# Minibinder substitutions against a bacterial FAS1-like dehydratase domain-containing protein

A tryptophan on a β-strand marked the site on this target, a bacterial FAS1-like dehydratase domain-containing protein. Neighbouring helices and loops added a largely nonpolar surface.

Target sequence: MADQSLVGYQFPSFRFKVEEGKIAEFAKAILCTDACYFDPEAARRQGFCALPAPPTFSTVSMHWHPPQEGNPLNLDLKRVLAGGNEWEYLRPVLAGEEFTVRSHIADVTCKRGAKGEMTLIVRETGFYDKQDQLALIARSTIIELPPPPPMDEHEVLPT

Starting minibinder, 89 residues: RRRSRPYRGINAKAEIAVVARHVYRFLLSPLDEIVGVDAVDVAVDYDDDDDELEIVGAVLVYYRDDDDDGDDYDYIYQPFRIRIRIRRR

This is the structural model for those sequences.
């Protein structure tokens, strides 16, 4: 069920460094052929003073946060779906930069679905540079479906 | 104009599809098997006056559920939006 008290919950922050090798590795994995991700001279011709990160590169940062114990959002993971993602760059992210990454729960809402009320949770993540200026906001929507009713034959018969 | 347009060679469909598969595998409950990923309704817009890139679309992630008998699969619809301001004033 929706728990409005989750709004404002702050996850532990961590540091994230943008490395050229990871940019190249990620660009190769996404089948990108643009030389700007591999060649500093090509990046400079596009107006970047270092290799830029591909638009979705911030997903790499999830490998840098410290291990987290427990279930701080108290979600039943069997009933969790991805609801969407958005990225807003206030400026490009470049190789060599280091960020403090801060995440919090920005919104908790309910919507009525076919199986009852769904909870929509928006997690907002900010990437702050060494001058504490925001460079990127990433938002992930997490959906928790309602629990199954106590006696529901639908749970027994798929179709 | 003296410089090349940033992100000129972006393959938005491939990038979003690969990233969505990665995000799904590491951030959500595991499912038995991801069968496929398809980026749909992808549009890329570069605003020359403001030097802003916008990518919009959605991703369909197909998976096989162990509760079913074999060959059927479901999907998850994930909207996405990316905005990049290239130049600051």
């Amino acid at each position: 069920m929706a728990d409005q008290s989750l709004v404002g919950y702050q996850f532990p922050s961590f540091r994230f460094k943008v490395e050229e090798g990871k940019i190249a590795e990620f660009a190769k994995a996404i089948l990108c052929t643009d030389a700007c991700y591999f060649d500093p001279e090509a990046a400079r011709r596009q107006g970047f003073c270092a290799l830029p990160a591909p638009p979705t590169f911030s997903t790499v940062s999830m490998h840098w946060h410290p291990p987290q114990e427990g279930n701080p959002l108290n979600l039943d993971l069997k009933r969790v779906l991805a609801g969407g993602n958005e990225w807003e760059y206030l400026r490009p992210v470049l190789a060599g930069e280091e960020f403090t990454v801060r995440s919090h729960i920005a919104d908790v809402t309910c919507k009525r679905g076919a199986k009852g009320e769904m909870t929509l949770i928006v997690r907002e993540t900010g990437f702050y540079d060494k001058q504490d200026q925001l460079a990127l906001i990433a938002r992930s929507t997490i959906i928790e479906l309602p629990p199954p009713p106590p006696m529901d034959e639908h749970e027994v018969l798929p179709t | 104009r003296r410089r090349s347009r940033p992100y000129r060679g972006i393959n938005a469909k491939a990038e979003i599809a690969v990233v969505a598969r990665h995000v799904y595998r590491f951030l959500l409950s595991p499912l038995d098997e991801i069968v496929g990923v398809d980026a749909v309704d992808v549009a890329v817009d570069y605003d020359d006056d403001d030097d802003e890139l916008e990518i919009v679309g959605a991703v369909l992630v197909y998976y096989r559920d162990d509760d079913d008998d074999g060959d059927d699969y479901d999907y998850i619809y994930q909207p996405f939006r990316i905005r990049i301001r290239i130049r600051r004033r």

At the start, the binder's fourth strand paired with the target strand carrying that tryptophan, Trp87. Its first helix lay against target Ile30, Thr56 and His63, and its N-terminal loop reached target Gln46 and Phe48. All structures and effects on binding described here were computed, not measured in a laboratory. Each candidate was made from, and compared with, the best design so far, called the reference.

Candidate 1. With arginine in place of Glu15 in the helix and leucine in place of Ile55 in the third strand, predicted affinity moved downward. Both original residues had touched target Pro55, and Glu15 had hydrogen-bonded to target Thr56. The charge reversal may have been unwelcome, but no reliable pose emerged to show why.

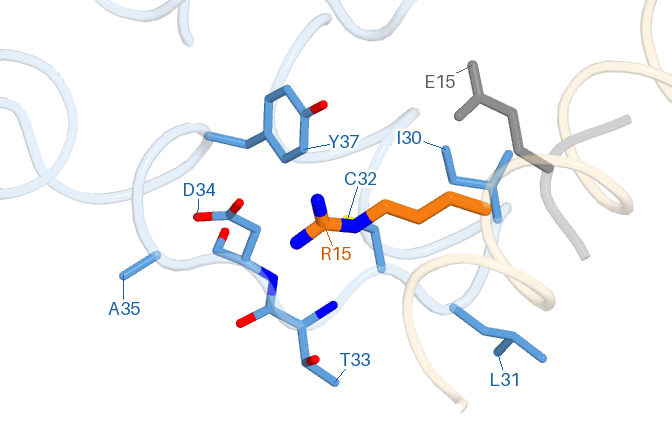
Arginine (orange) in place of Glu15 (gray), laid onto the reference pose near target Ile30, Cys32 and Asp34 (blue). Each close-up shows one of several predicted models, with close polar atoms joined by dashes; the description keeps to bonds found in a majority of the models.

Candidate 2. The form with histidine in place of Ser4 in the N-terminal loop and alanine in place of Glu15 was predicted to perform on a par with the reference. His4 hydrogen-bonded to the backbone of target Arg45, while Ala15 only grazed target Ile30 and Thr56. The glutamate's hydrogen bonds therefore appeared dispensable.

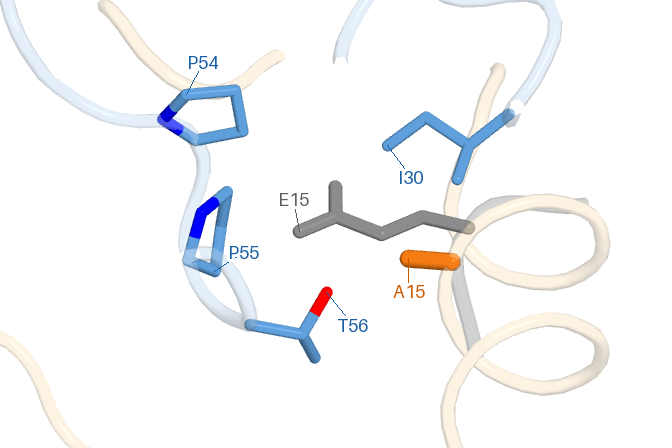
Alanine in place of Glu15, with target Ile30, Pro55 and Thr56.

Candidate 3. The modelled effect of leucine in place of Ile84, in the fourth strand, was neutral. Leucine stayed against target Tyr89 but lost target Pro55, and some N-terminal loop contacts disappeared. Either nonpolar isomer seemed adequate here.

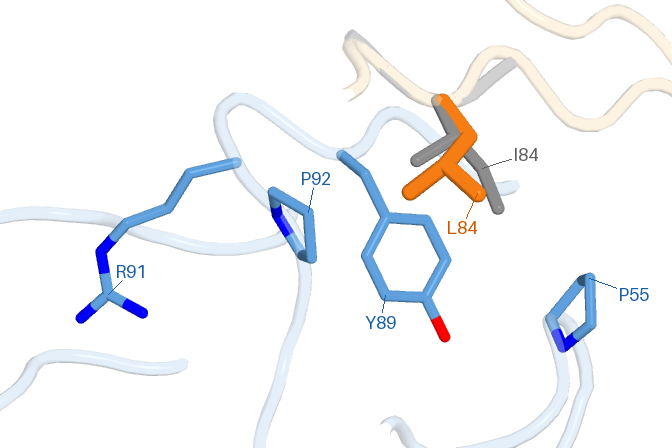
Leucine in place of Ile84, with target Pro55, Tyr89 and Pro92.

Candidate 4. Introducing alanine in place of Ser4 and lysine in place of Glu15 gave looser predicted binding. Ala4 lost the backbone hydrogen bond to target Arg45, and in a shifted pose Lys15 met target Cys32 instead of Thr56. Lysine's side chain cannot accept hydrogen bonds as glutamate's does, but neither substitution was tested alone.

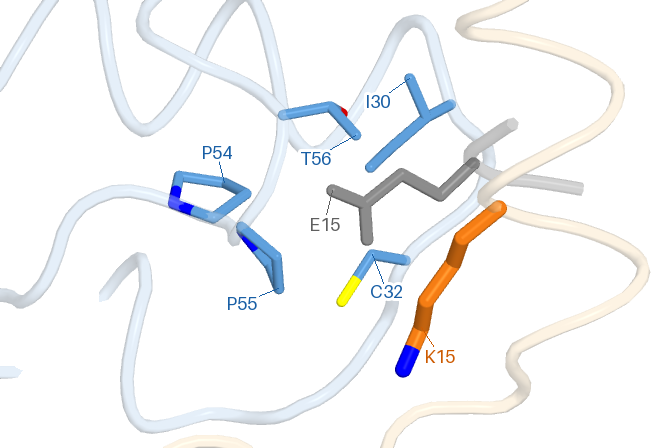
Lysine in place of Glu15, with target Ile30, Cys32 and Thr56.

Candidate 5. With histidine in place of Ser4 alone, computed affinity did not move. Contacts with target Arg45 and Gln46 vanished, while binder Val18 gained target Phe26 and binder Phe80 gained target Thr56. The serine's contribution was apparently small or easily replaced.

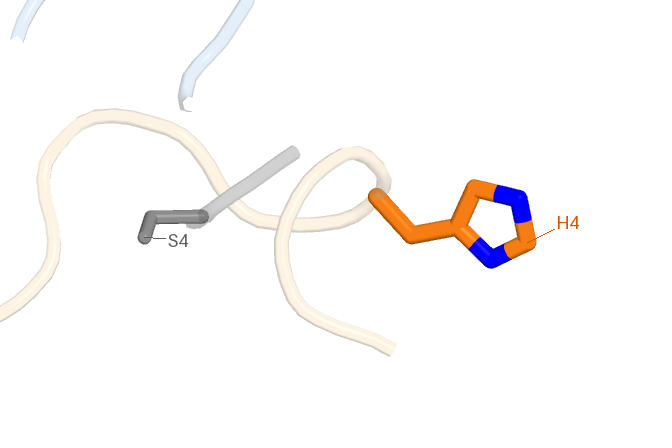
Histidine in place of Ser4, with the earlier binder laid onto the new pose.

Candidate 6. The form with arginine in place of Val19 and valine in place of Leu28, both in the helix, was predicted to perform worse than the reference. The binder moved: Arg19 traded target Phe26, Thr56 and Thr59 for Ile30, and Val28 lost target Leu81. A charge on a largely nonpolar face, a shorter side chain, or both could have been responsible.

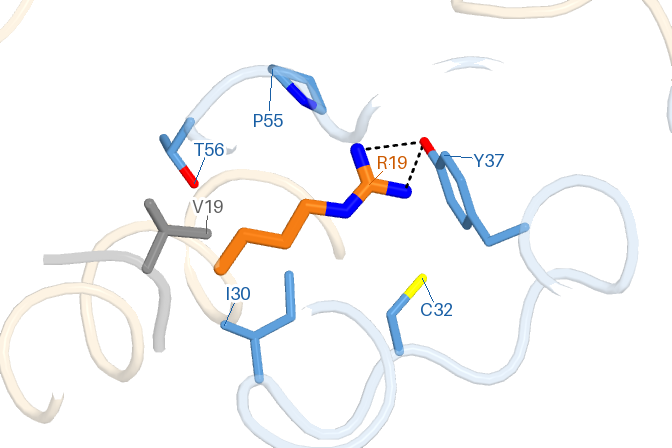
Arginine in place of Val19, overlaid in the new pose near target Ile30, Pro55 and Thr56.

Candidate 7. The computed effect of aspartate in place of Glu15 and asparagine in place of Ile16 was detrimental. The binder could not be placed with confidence. Aspartate keeps the charge but has less reach toward target Thr56, and Ile16 had made no lasting target contact. Both new residues also favor helices less, which may have mattered.

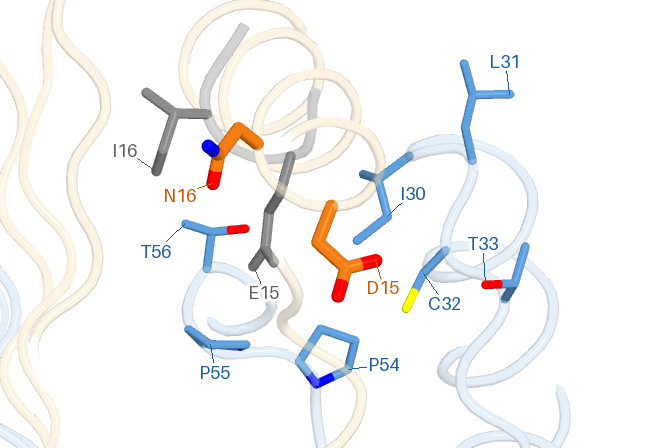
Aspartate in place of Glu15 and asparagine in place of Ile16, laid onto the reference pose near target Ile30, Pro55 and Thr56.

Candidate 8. Introducing histidine in place of Tyr7, in the N-terminal loop, loosened predicted binding. Tyrosine had rested on target Phe48 and Pro55, with a backbone hydrogen bond to target Gln46. Histidine kept none of these, and binder Ser4 and Pro6 also lost contacts as the pose changed. The smaller, more polar ring probably suited this nonpolar patch less well.

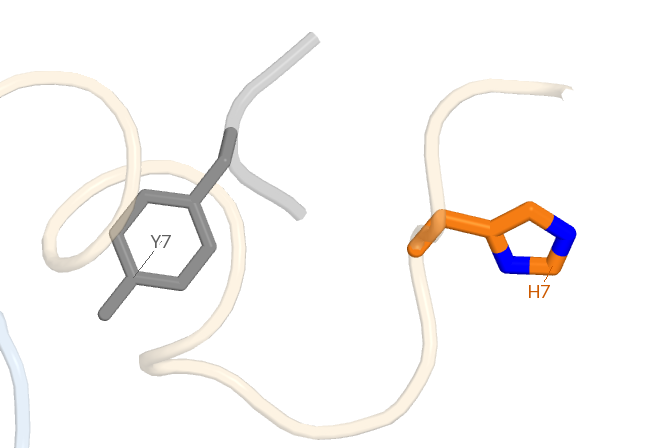
Histidine in place of Tyr7, with the earlier binder laid onto the new pose.

Candidate 9. With isoleucine in place of Glu15 and phenylalanine in place of Arg81, modelled affinity fell. Arg81, in the fourth strand, had formed a salt bridge with target Glu86, which phenylalanine cannot make, and β-branched isoleucine may have fitted poorly beside target Thr56. There was no dependable pose to check either idea.

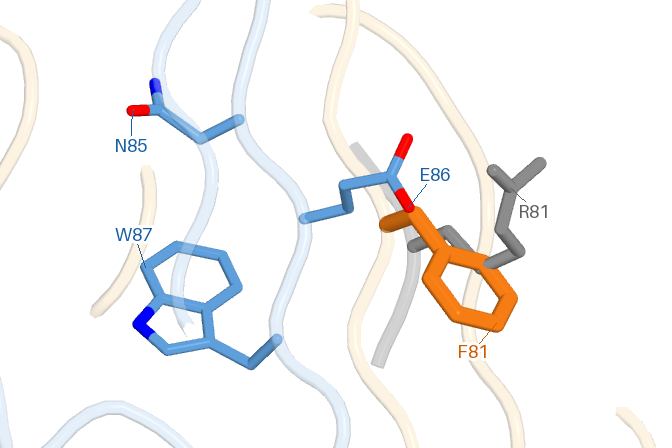
Phenylalanine in place of Arg81, laid onto the reference pose beside target Asn85, Glu86 and Trp87.

Candidate 10. The form with valine in place of Glu15 and isoleucine in place of Pro79 fared worse than the reference in prediction. Pro79, in the fourth strand, had shared a backbone hydrogen bond with target Asn85. Valine again put a β-branch into the helix, but the pose was too uncertain to assign a cause.

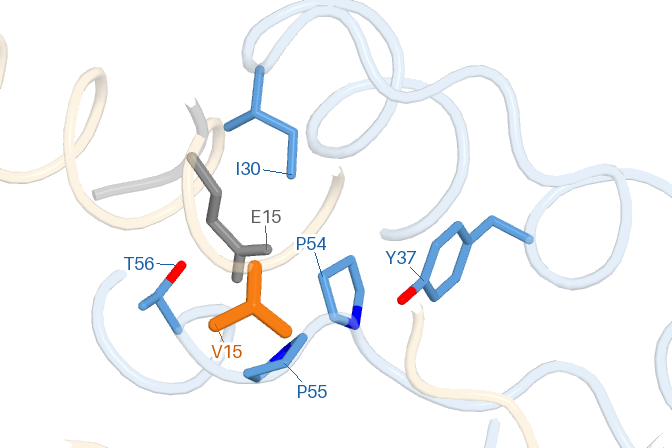
Valine in place of Glu15, laid onto the reference pose near target Ile30, Pro55 and Thr56.

Candidate 11. Introducing histidine in place of Ser4 and leucine in place of Pro6 gave much tighter predicted binding. Leu6 kept proline's contact with target Phe48 and added a backbone hydrogen bond to target Tyr37. The pose shifted, bringing binder Arg8 into a salt bridge with target Asp34 and taking binder Tyr7 off target Phe48. His4 held no stable contact and had been neutral alone, so leucine was the likely cause, perhaps by freeing a backbone that proline had constrained. This candidate became the reference, carrying both substitutions forward.

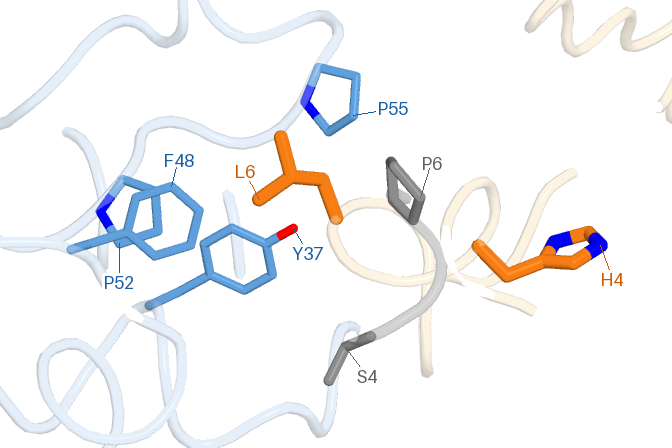
Leucine in place of Pro6 and histidine in place of Ser4, overlaid in the new pose with target Tyr37, Phe48, Pro52 and Pro55.

Candidate 12. With tyrosine in place of Asn11, in the loop before the helix, and histidine in place of Glu15, predicted affinity dropped sharply. Tyr11 lost asparagine's backbone hydrogen bond to target Ile30 and its contact with target Leu31, while His15 lost target Thr56. The binder shifted, and Leu6 lost its bond to target Tyr37. Either ring may have been too bulky.

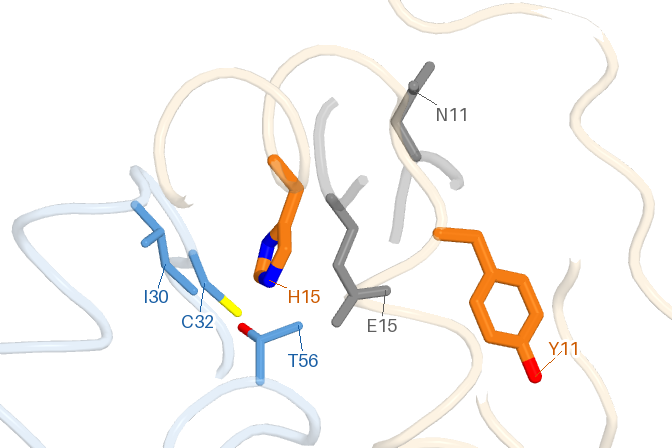
Histidine in place of Glu15 and tyrosine in place of Asn11, overlaid in the new pose with target Ile30, Cys32 and Thr56.

Candidate 13. The form with phenylalanine in place of His22 in the helix and histidine in place of Arg87 in the C-terminal loop was predicted to match the reference. Phe22 exchanged a hydrogen bond to target His63 for packing against target Val60. His87 lost the salt bridge to target Glu88 but kept the backbone bond to target Tyr89. New packing may have offset the polar losses.

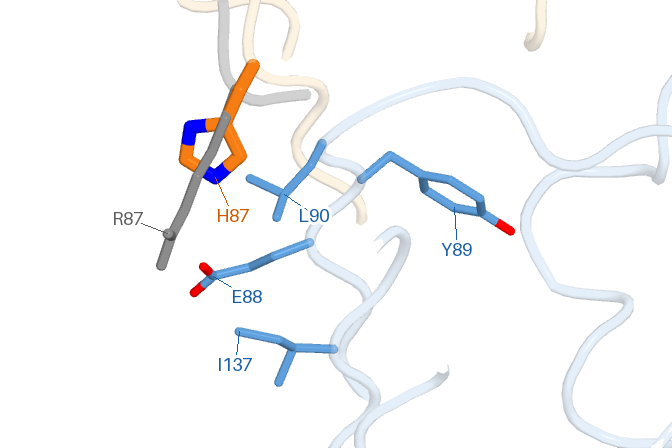
Histidine in place of binder Arg87, with target Glu88, Tyr89 and Leu90.

Candidate 14. The modelled effect of aspartate in place of Asn11 and tyrosine in place of Asp74 was neutral. Asp11 preserved the contacts with target Ile30 and Leu31, probably because it shares asparagine's shape. Loop position 74 did not steadily engage the target in either form.

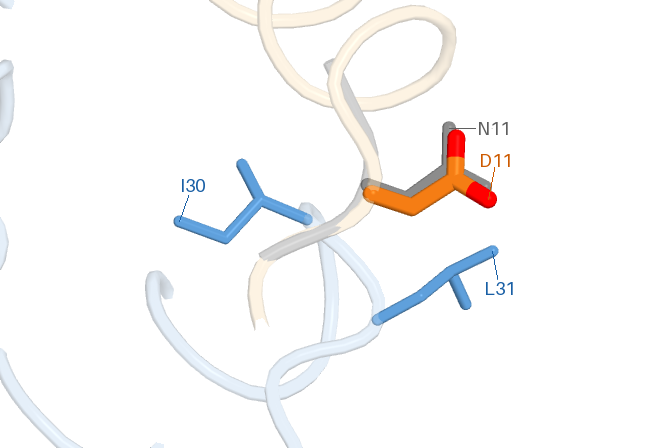
Aspartate in place of Asn11, with target Ile30 and Leu31.

Candidate 15. Introducing tyrosine in place of Leu6 left predicted binding steady. The residue left target Tyr37 and Phe48 for Pro55, Tyr89 and Pro92, apparently an even trade between neighbouring nonpolar surfaces.

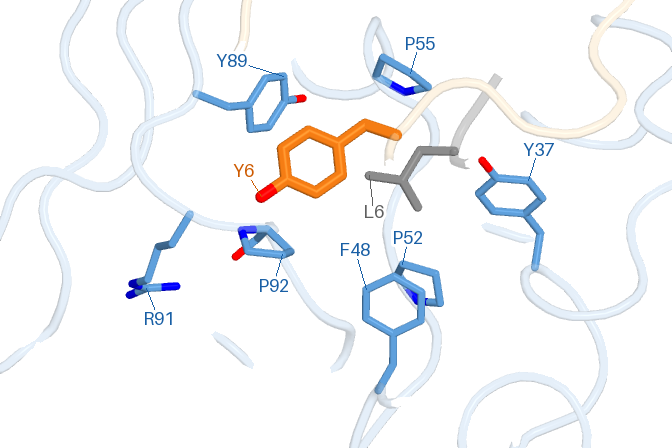
Tyrosine in place of Leu6, with target Tyr37, Phe48, Pro55, Tyr89 and Pro92.

Candidate 16. With valine in place of Arg85, in the fourth strand, computed affinity stayed level. The salt bridge to target Glu88 went, but the backbone hydrogen bonds to target Trp87 and Tyr89 remained. Strand pairing, which valine suits, seemed to matter more than charge here.

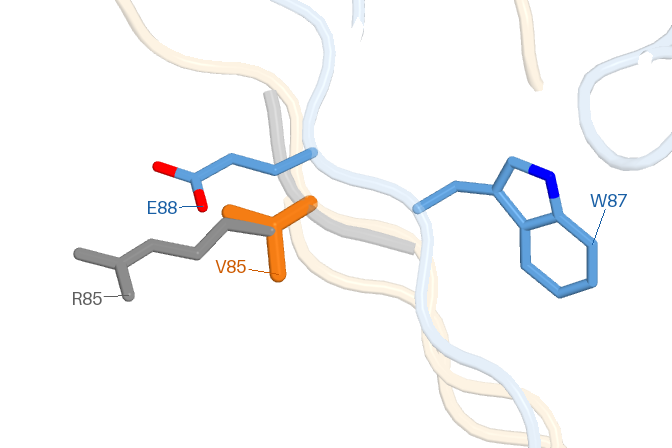
Valine in place of binder Arg85, with target Trp87 and Glu88.

Candidate 17. The form with phenylalanine in place of Asn11 and lysine in place of Arg87 was predicted to perform far worse than the reference. In an altered pose, Phe11 left target Ile30 and Leu31 for Pro55, and Lys87 lost hold of the target. Since position 87 had tolerated histidine, suspicion fell on another ring at position 11, although it was never tested alone.

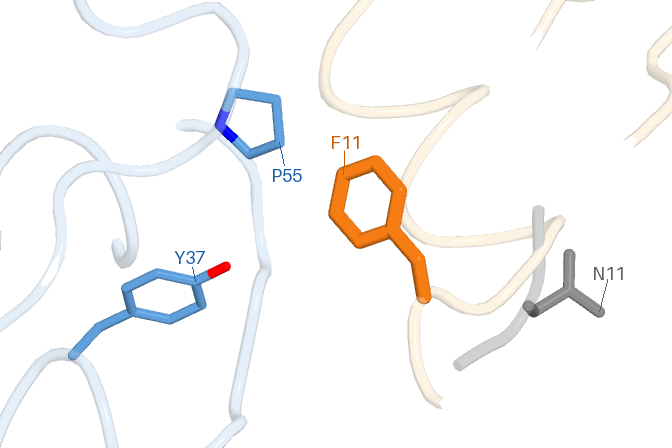
Phenylalanine in place of Asn11, overlaid in the new pose with target Tyr37 and Pro55.

Candidate 18. The predicted effect of proline in place of Arg5, in the N-terminal loop, was favorable. Both residues only brushed target Gln46, so direct contacts did not explain the gain. Binder Leu6 gained packing against target Tyr37 and binder Ile86 against target Tyr89, while binder Gly9 and Ile10 lost contacts. Proline may have stiffened the loop in a shape that seated Leu6. The substitution was kept.

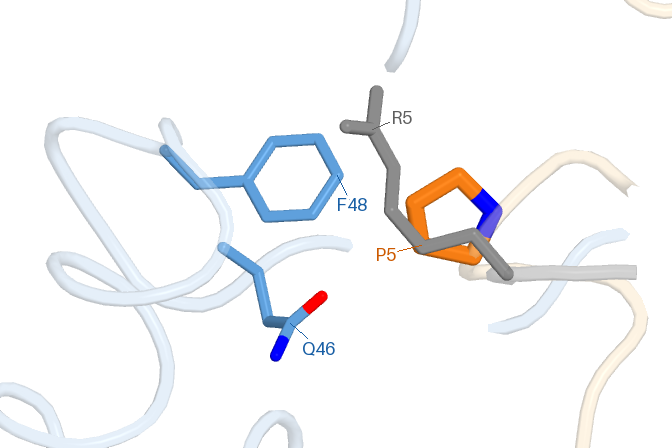
Proline in place of Arg5, with target Gln46 and Phe48.

Candidate 18, carrying His4, Pro5 and Leu6, was the best design overall. It was predicted to bind far better than the start, with a confidently modelled interface.

Final sequence: RRRHPLYRGINAKAEIAVVARHVYRFLLSPLDEIVGVDAVDVAVDYDDDDDELEIVGAVLVYYRDDDDDGDDYDYIYQPFRIRIRIRRR

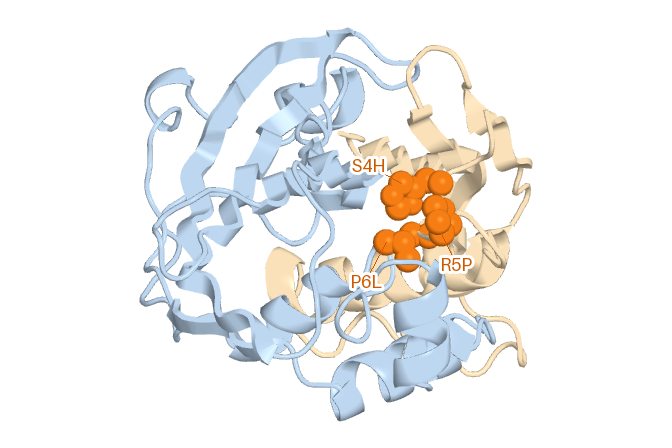
The final complex, with the target pale blue, the binder pale orange and side chains that differ from the start as orange spheres.

The predictions favored a binder that engaged three parts of the site. In the N-terminal loop, they favored proline at position 5 and a sizeable hydrophobic residue at 6, where leucine ended up among target Tyr37, Phe48, Pro52 and Pro55. Along the strand, binder positions 81, 83, 85 and 87 paired through the backbone with target Gly83 to Tyr89, while binder Ile82, Ile84 and Ile86 covered target Trp87, Pro55 and Tyr89. Either salt bridge to target Glu88 appeared expendable. On the helix, nonpolar Val18, Val19, Phe26 and Leu28 covered a surface including target Ile30, Thr56, Met62 and Leu81.

The predictions also favored asparagine or aspartate at binder position 11 and glutamate at 15, where alanine was the only tolerated replacement among those tried. They argued against histidine at 7 in the starting loop and, on the evidence of paired substitutions only, against aromatic rings at 11 and against adding charge to or trimming the helix's nonpolar face.